Reading the interface between a minibinder and a dynein heavy chain domain

The target, from a dynein heavy chain linker domain-containing protein: MAMKLSPYYKQFEEDALAWEDKLNRINALFDVWIDVQRRWVYLEGIFTGSADIKHLLPIETSRFQGVSTEFLGLMKRVAKSPLVIDVLNIPNSQRQLERLADLLGKIQKALGEYLERERSSFPRQVIFEWPALYFVNVV

The starting binder, 85 residues long: SSSELSEFLEEILGNFFRLFPFVLPKTSNTDRIRELFREFVEDIKEVLRDPGPSPEERREAREELEEIYFRFRPRMIREVRRENQ

Backbone model:
Amino acid sequence: MAMKLSPYYKQFEEDALAWEDKLNRINALFDVWIDVQRRWVYLEGIFTGSADIKHLLPIETSRFQGVSTEFLGLMKRVAKSPLVIDVLNIPNSQRQLERLADLLGKIQKALGEYLERERSSFPRQVIFEWPALYFVNVV
Amino acid sequence: SSSELSEFLEEILGNFFRLFPFVLPKTSNTDRIRELFREFVEDIKEVLRDPGPSPEERREAREELEEIYFRFRPRMIREVRRENQ
Repeated sequence: MAMKLSPYYKQFEEDALAWEDKLNRINALFDVWIDVQRRWVYLEGIFTGSADIKHLLPIETSRFQGVSTEFLGLMKRVAKSPLVIDVLNIPNSQRQLERLADLLGKIQKALGEYLERERSSFPRQVIFEWPALYFVNVV
Repeated sequence: SSSELSEFLEEILGNFFRLFPFVLPKTSNTDRIRELFREFVEDIKEVLRDPGPSPEERREAREELEEIYFRFRPRMIREVRRENQ
């Protein structure tokens, strides 16, 4: 057919197919990014708002600081070059975000288990001395 | 060099990416922002799924993408401002 000889037809079609793939990939990345962001902001508020948590749970605090370093580094890299092509070329960024989400989940679980042990031992003290995480995180 | 389609899409998506480090703050509106971004991406994909072969059909597709962006932008700004109040 004569239409297959047009360079404009082929170029647009190739660009559109490439962009559909890029859009699928960026959407998937953003889904994971938002999950990490939500978990990170929640825990960041707890770890920065309580000196007691840092002292009582030093291992979880250290793990959270490592996660924060990686996540903030990724945020800075995107902000420095906010193009789809540059964001998608960040090596293993989706796998990194998935790992960070998993780590944040484990940190949150460990925090919840610690608070549950303290509540069982000293119920009134837990209510007045601990972050609201224990009562909010029952959901 | 880059096609006009690629330059346009990088511009409109780049405007969204400038929001990442400054405007994804609290958890409650994050789900709403995610939904808006998914809607934006799906609308773009729908236009791209049936690209016409002629220069006129390509012009119409670009115009549709512009309309999608101009509908998306004020909605996203509104959600970002709601979270940052």

The site is a mostly helical face of the target, where Phe12, Trp19, Leu23, Phe30 and Ile34 form a hydrophobic strip flanked by Met75, Pro82 and Val84. The binder lays its first two helices along it. Every structure and outcome here is a computed prediction, with no experimental measurement behind it. Residues are the binder's unless marked as the target's.

1. Val41 touches target Leu23 and Asn27, while Arg58 meets target Tyr8 and Phe12, hydrogen-bonding to the Tyr8 backbone. With V41I and R58L, is the binder predicted to hold on more firmly? Result: Yes, more firmly, and this becomes the working design. Ile41 keeps both neighbours, and Leu58 keeps only Phe12. Extra hydrophobic surface may suit these spots, though neither edit can be credited alone.

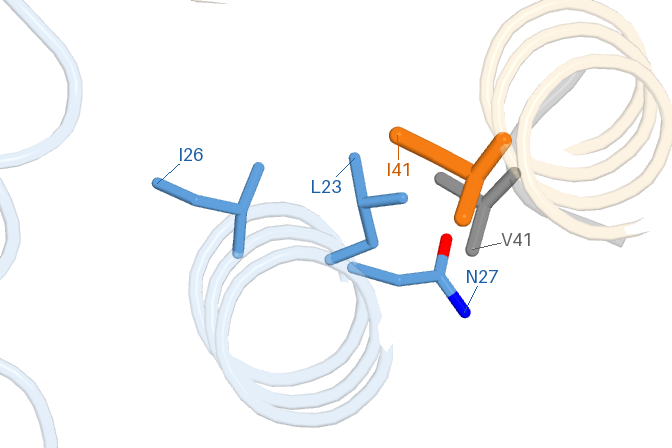
V41I beside target Leu23, Ile26 and Asn27, with the old side chain gray, the new one orange and target residues blue. Throughout, dashed lines are the polar contacts of just the one model drawn; only those that persist from model to model count as bonds in the text.

2. Arg34 touches target Ile34, hydrogen-bonds to the target Asp31 backbone and lies near the like-charged target Arg38. Phe37 rests against target Ile26 and Phe30. Do R34W and F37Q favour or disfavour the modelled complex? Result: They strongly disfavour it. The binder shifts, Trp34 reaches target Phe30 and Ile34, and Gln37 retains only Phe30. A polar amide probably replaces the buried ring poorly.

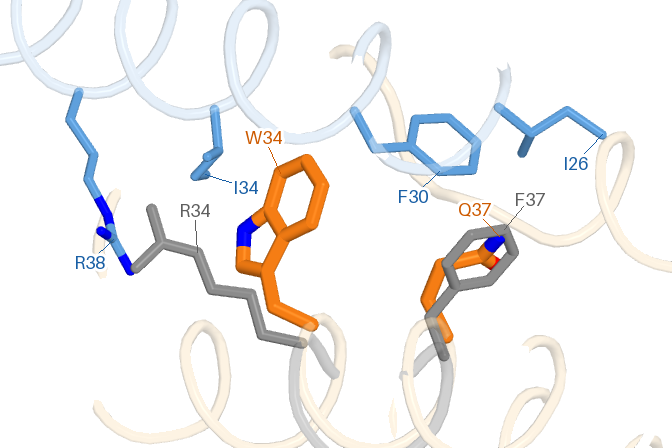
R34W and F37Q near target Ile26, Phe30, Ile34 and Arg38, with the old binder laid onto the new pose.

3. Phe20 contacts target Phe30 and Ile34, and Ile33 also meets that Phe30. Do F20M and I33Y leave predicted binding intact? Result: No, they impair it. Met20 touches target Phe30 and Trp33, while Tyr33 stays on Phe30. Flexible methionine may fill this aromatic corner less well than phenylalanine.

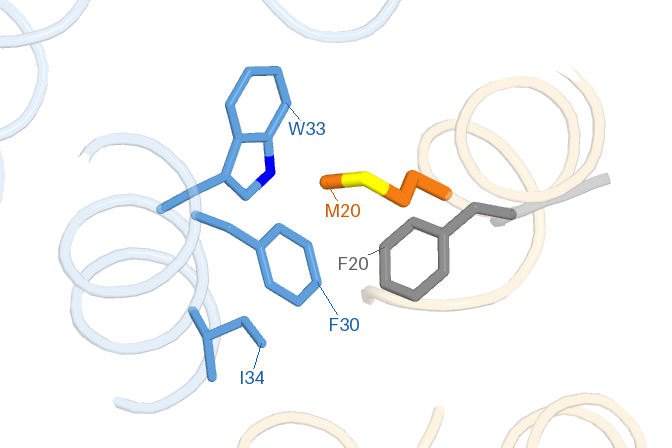
F20M among target Phe30, Trp33 and Ile34.

4. Phe22 lies against target Lys76 and Ala79, Ser28 has no lasting contact, and Gly52 grazes target Phe12. What affinity change is expected from F22E, S28D and G52V? Result: An increase, and all three join the working design. Glu22 leaves the interface, Asp28 only brushes target Val41, and Val52 settles against target Tyr9. That new hydrophobic contact is a plausible contributor, but it is not tested separately.

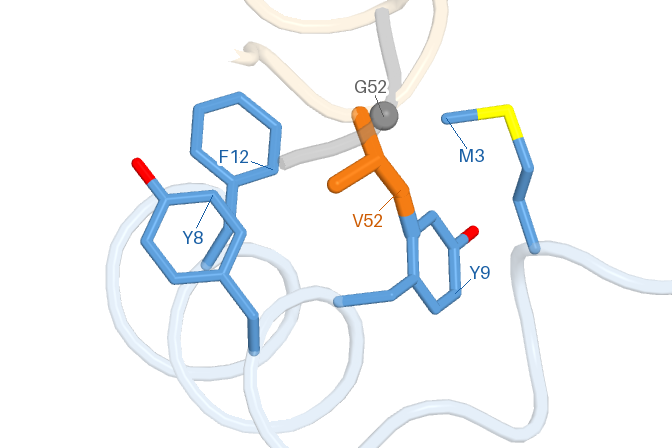
G52V near target Met3, Tyr8, Tyr9 and Phe12.

5. Glu10 touches target Trp19 and hydrogen-bonds to the target Val84 backbone. Leu13 nestles among target Trp19, Leu23, Ile26 and Val84. How do E10M and L13R change predicted affinity? Result: They probably lower it greatly. No reliable bound arrangement emerges. Arginine would bring charge into a hydrophobic pocket, and methionine cannot replace the hydrogen bond.

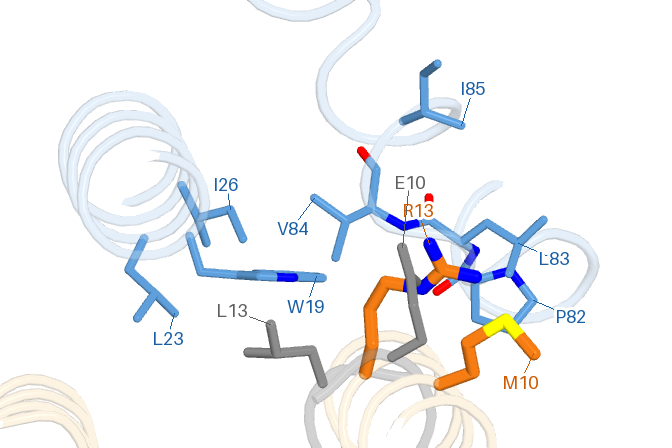
L13R and E10M near target Trp19, Leu23, Ile26 and Val84, with the variant laid onto the earlier pose.

6. Leu9 touches target Trp19, Phe37 target Phe30, and Val52 target Tyr9. Would L9Y, F37H and V52Y be worth keeping for binding? Result: No, predicted binding declines sharply. The binder cannot be placed with confidence. The tyrosines may crowd their sites, and position 37 again becomes more polar.

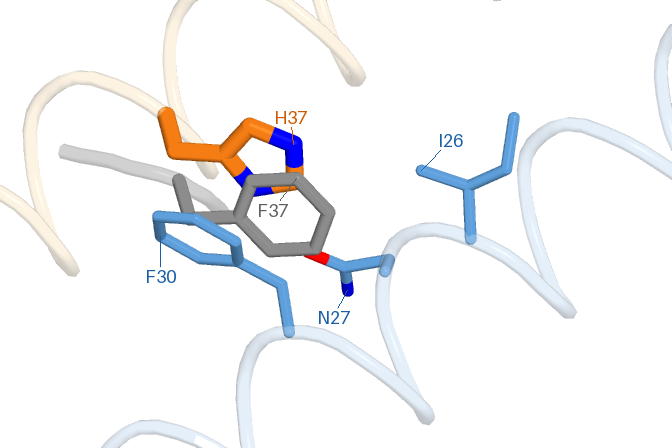
F37H beside target Ile26, Asn27 and Phe30.

7. Ser3 has no steady partner, Pro25 sits against target Trp40, Leu72 and Met75, and Asp31 forms a salt bridge with target Arg38. With S3D, P25L and D31E, is a firmer hold predicted? Result: No, a weaker one. Asp3 approaches the like-charged target Asp15, Leu25 keeps only Met75, and Glu31 loses the bridge. Any of these could contribute.

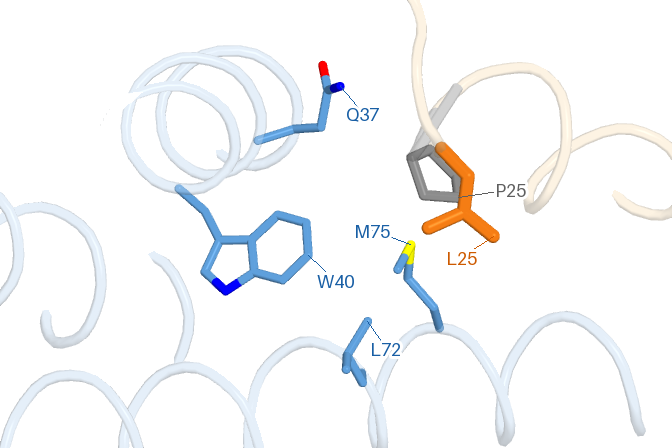
P25L near target Gln37, Trp40, Leu72 and Met75.

8. Glu10 and Leu48 both touch target Trp19, and Glu10 also bonds to the target Val84 backbone. Is the modelled complex favoured or disfavoured by E10S and L48W? Result: Disfavoured. Trp48 adds target Ala16, but Ser10 hardly reaches Trp19, and Leu13 loses target Leu23 and Val84. Serine seems too short to preserve the backbone bond.

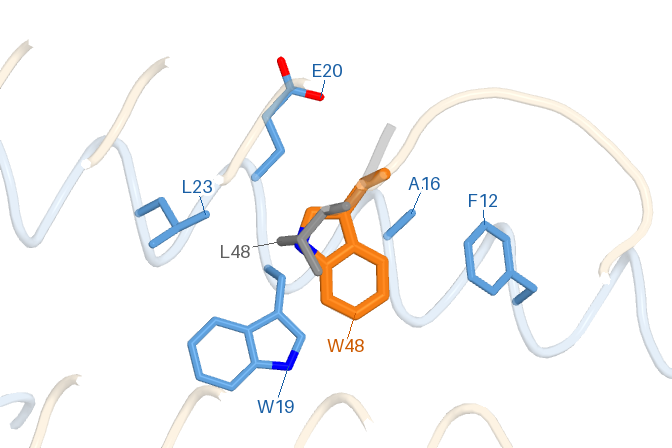
L48W near target Phe12, Ala16, Trp19, Glu20 and Leu23.

9. Ile33 now touches target Ile34, and Met76 has no regular contact with the target. Do I33M and M76L leave predicted binding intact? Result: Yes, essentially untouched, and the working design stays as it is. Met33 keeps Ile34 and adds target Gln37, while Leu76 stays clear. Both swaps preserve hydrophobic character, which may explain the tolerance.

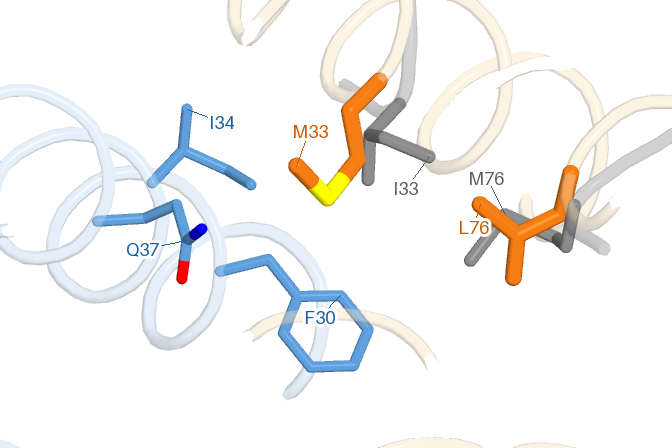
I33M and M76L, shown with target Phe30, Ile34 and Gln37.

10. Leu5 leans on target Phe12, and Leu13 fills the pocket between target Trp19, Leu23, Ile26 and Val84. What affinity change is expected from L5H and L13T? Result: A large decrease. The modelling finds no dependable placement. Both edits trade leucine for something more polar, probably weakening the first helix's hydrophobic face.

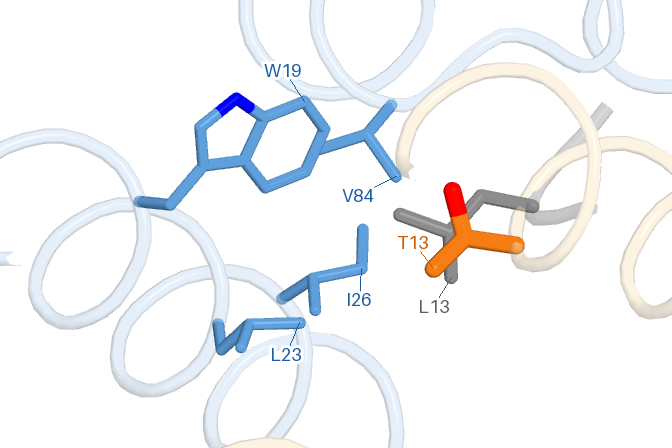
L13T among target Trp19, Leu23, Ile26 and Val84.

11. Leu9 and Leu48 flank target Trp19, while Arg34 touches target Ile34. How do L9P, R34H and L48Y change predicted affinity? Result: They probably lower it steeply. Pro9 still meets Trp19, His34 adds target Phe30 and a hydrogen bond to target Asp31, and Tyr48 adds target Phe12 and Ala16. Yet Leu13 loses target Trp19 and Leu23, perhaps because proline distorts its helix.

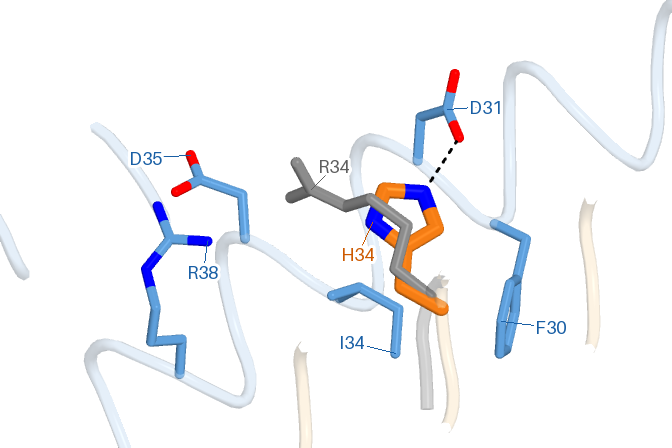
R34H near target Phe30, Asp31, Ile34 and Arg38.

12. Phe20 now sits among target Phe30, Trp33, Met75 and Val78. Lys45 touches target Glu20 and Leu23 and hydrogen-bonds to target Asn24. Would F20Y and K45R be worth keeping? Result: No, predicted binding falls a long way. Arg45 gains a salt bridge to Glu20, but Arg49 loses its own, and Tyr20 retains only Trp33. The pocket may not accommodate a hydroxyl.

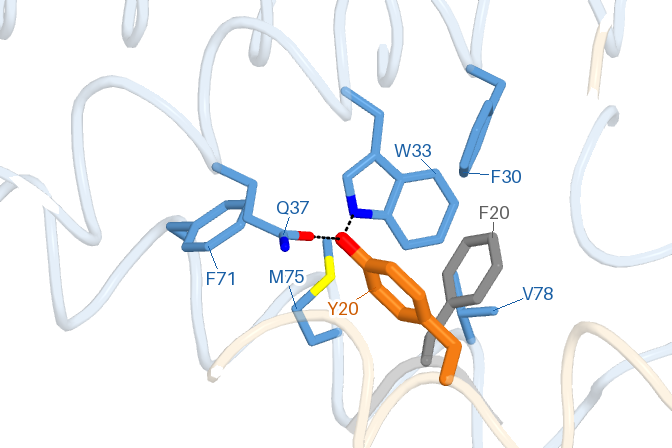
F20Y among target Phe30, Trp33, Met75 and Val78.

13. Phe17 contacts target Ile26, Val78, Pro82, Val84 and Val87. Leu24 touches target Trp33, Gln37 and Met75, its backbone bonding to Gln37, and Ile41 meets target Leu23. With F17L, L24H and I41L, is a firmer hold predicted? Result: No, a looser one. Leu17 reaches only target Pro82, Leu83 and Val84, His24 disengages, and Leu41 moves to target Asn27. Thinner hydrophobic packing is the likely cost.

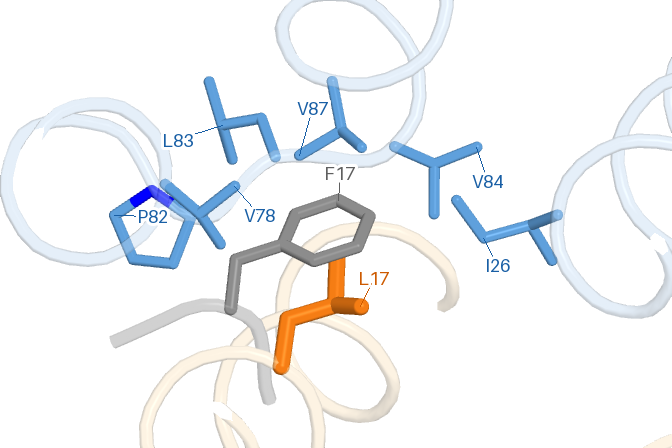
F17L near target Ile26, Val78, Pro82, Val84 and Val87.

14. Ser6 hydrogen-bonds to target Trp19, Arg34 touches target Ile34, and Arg49 forms a salt bridge with target Glu20. Do S6V, R34Y and R49H favour or disfavour the modelled complex? Result: They heavily disfavour it. Val6 keeps the contact without the bond, Tyr34 adds target Phe30, and His49 offers Glu20 only a hydrogen bond. Weaker polar pairing may matter, as may a ring at position 34.

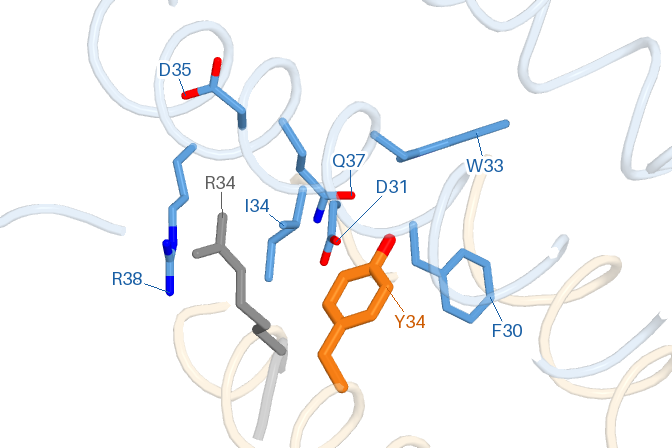
R34Y near target Phe30, Asp31, Ile34 and Arg38.

15. Phe16 rests against target Phe30, and Asp31 pairs with target Arg38. Do F16N and D31E leave predicted binding intact? Result: No, they impair it severely. Asn16 loses contact, and Phe20 and Leu24 both let go of target Met75. Glu31 keeps the salt bridge this time, so the missing ring is the likelier cause.

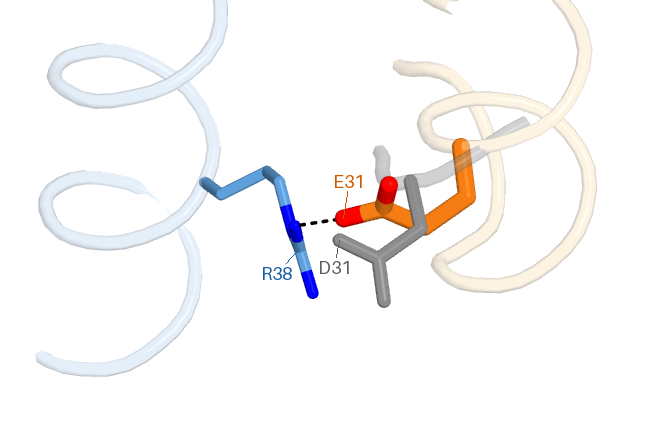
D31E beside target Arg38.

16. Glu10 bonds to the target Val84 backbone, Leu24 meets target Trp33, Gln37 and Met75, and Arg38 skims target Asn27 and Asp31. What affinity change is expected from E10A, L24K and R38W? Result: A large decrease. No trustworthy complex is obtained. Alanine cannot make the glutamate's bond, and lysine's charge probably suits the leucine's surroundings poorly.

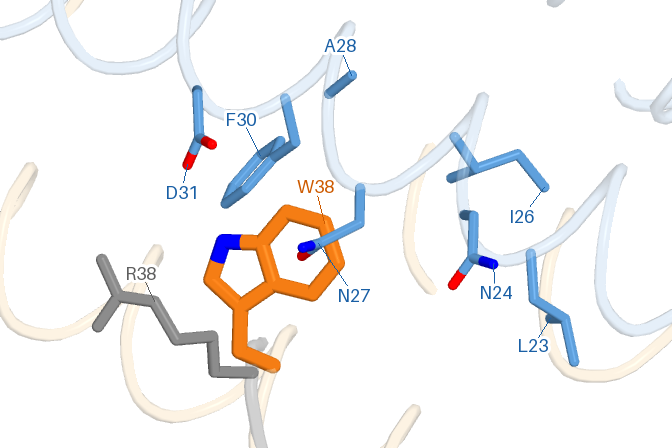
R38W near target Asn27, Phe30 and Asp31, with the variant laid onto the earlier pose.

17. Arg18 lies against target Pro82, and Phe37 against target Phe30. How do R18L and F37H change predicted affinity? Result: They probably lower it markedly. The binder's position becomes uncertain. Every design with a polar residue at 37 has fared badly, suggesting a need for hydrophobic cover there, although each carries other edits.

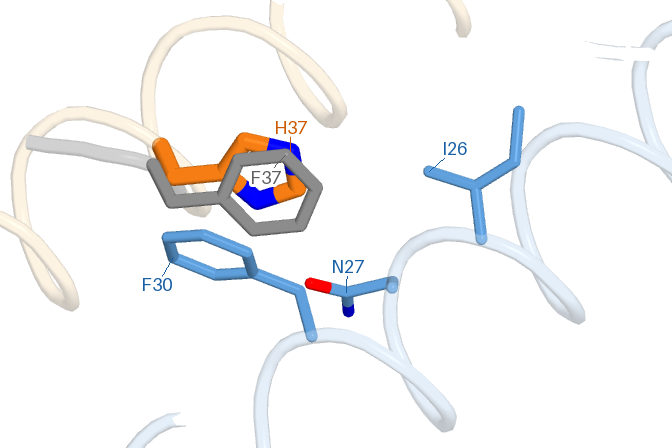
F37H near target Ile26, Asn27 and Phe30.

18. Asp50 only brushes target Phe12, and Arg81 lightly touches target Val41 and Glu44. Would D50Y and R81Y be worth keeping? Result: No, predicted binding declines. Tyr50 remains marginal and Tyr81 makes no lasting contact. Leu13 and Leu24 lose some partners, but the local contacts do not explain why.

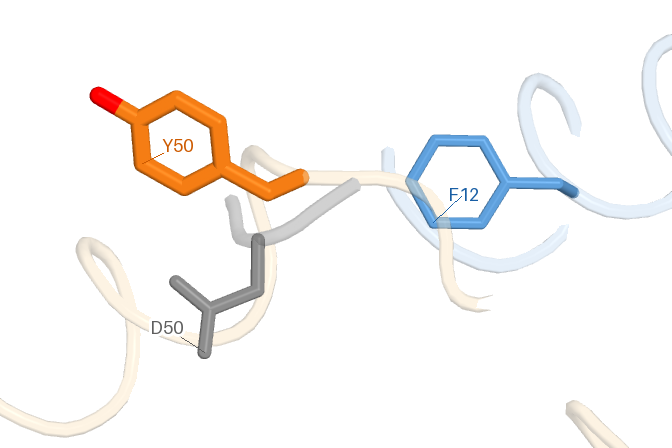
D50Y beside target Phe12.

19. Leu9 touches target Trp19, Leu24 meets target Trp33, Gln37 and Met75, and Arg49 pairs with target Glu20. With L9I, L24I and R49M, is a firmer hold predicted? Result: No, a less firm one. Ile9 keeps Trp19, Ile24 retains only Gln37 without the backbone bond, and Met49 touches target Ala16 and Glu20 with no salt bridge. Shape and charge both seem to matter.

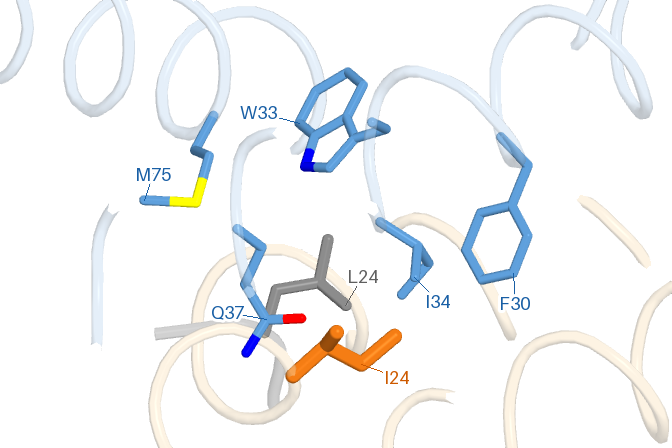
L24I near target Trp33, Gln37 and Met75.

The best overall is design 4, which carries F22E, S28D, V41I, G52V and R58L. It is predicted to bind far better than the start, with a confidently modelled interface.

Its sequence: SSSELSEFLEEILGNFFRLFPEVLPKTDNTDRIRELFREFIEDIKEVLRDPVPSPEELREAREELEEIYFRFRPRMIREVRRENQ

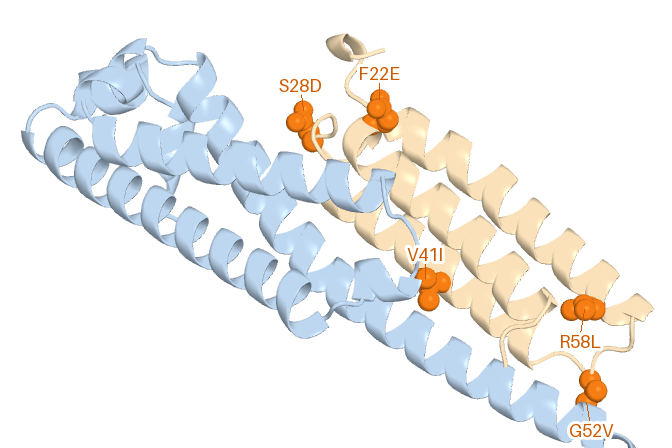
The final complex, with the target pale blue, the binder pale orange and side chains that differ from the start as orange spheres.

What, then, does this target want? Because the edits come in groups, each preference is an inference. The predictions favour a continuous hydrophobic face: leucines at 5, 9, 13 and 48 along target Phe12, Trp19 and Leu23, and phenylalanines at 16, 17, 20 and 37 around target Ile26, Phe30 and Val78. Leu24 and Pro25 cover target Met75, while Ile41, Val52 and Leu58 belong to the improved designs.

Around that face, the predictions favour Ser6 bonding to target Trp19, Glu10 reaching the target Val84 backbone, Asp31 opposite target Arg38, and Lys45 and Arg49 near target Glu20. They disfavour polar or charged replacements in the hydrophobic face, proline within the first helix, and rings at 34 or 48, even where those rings add contacts.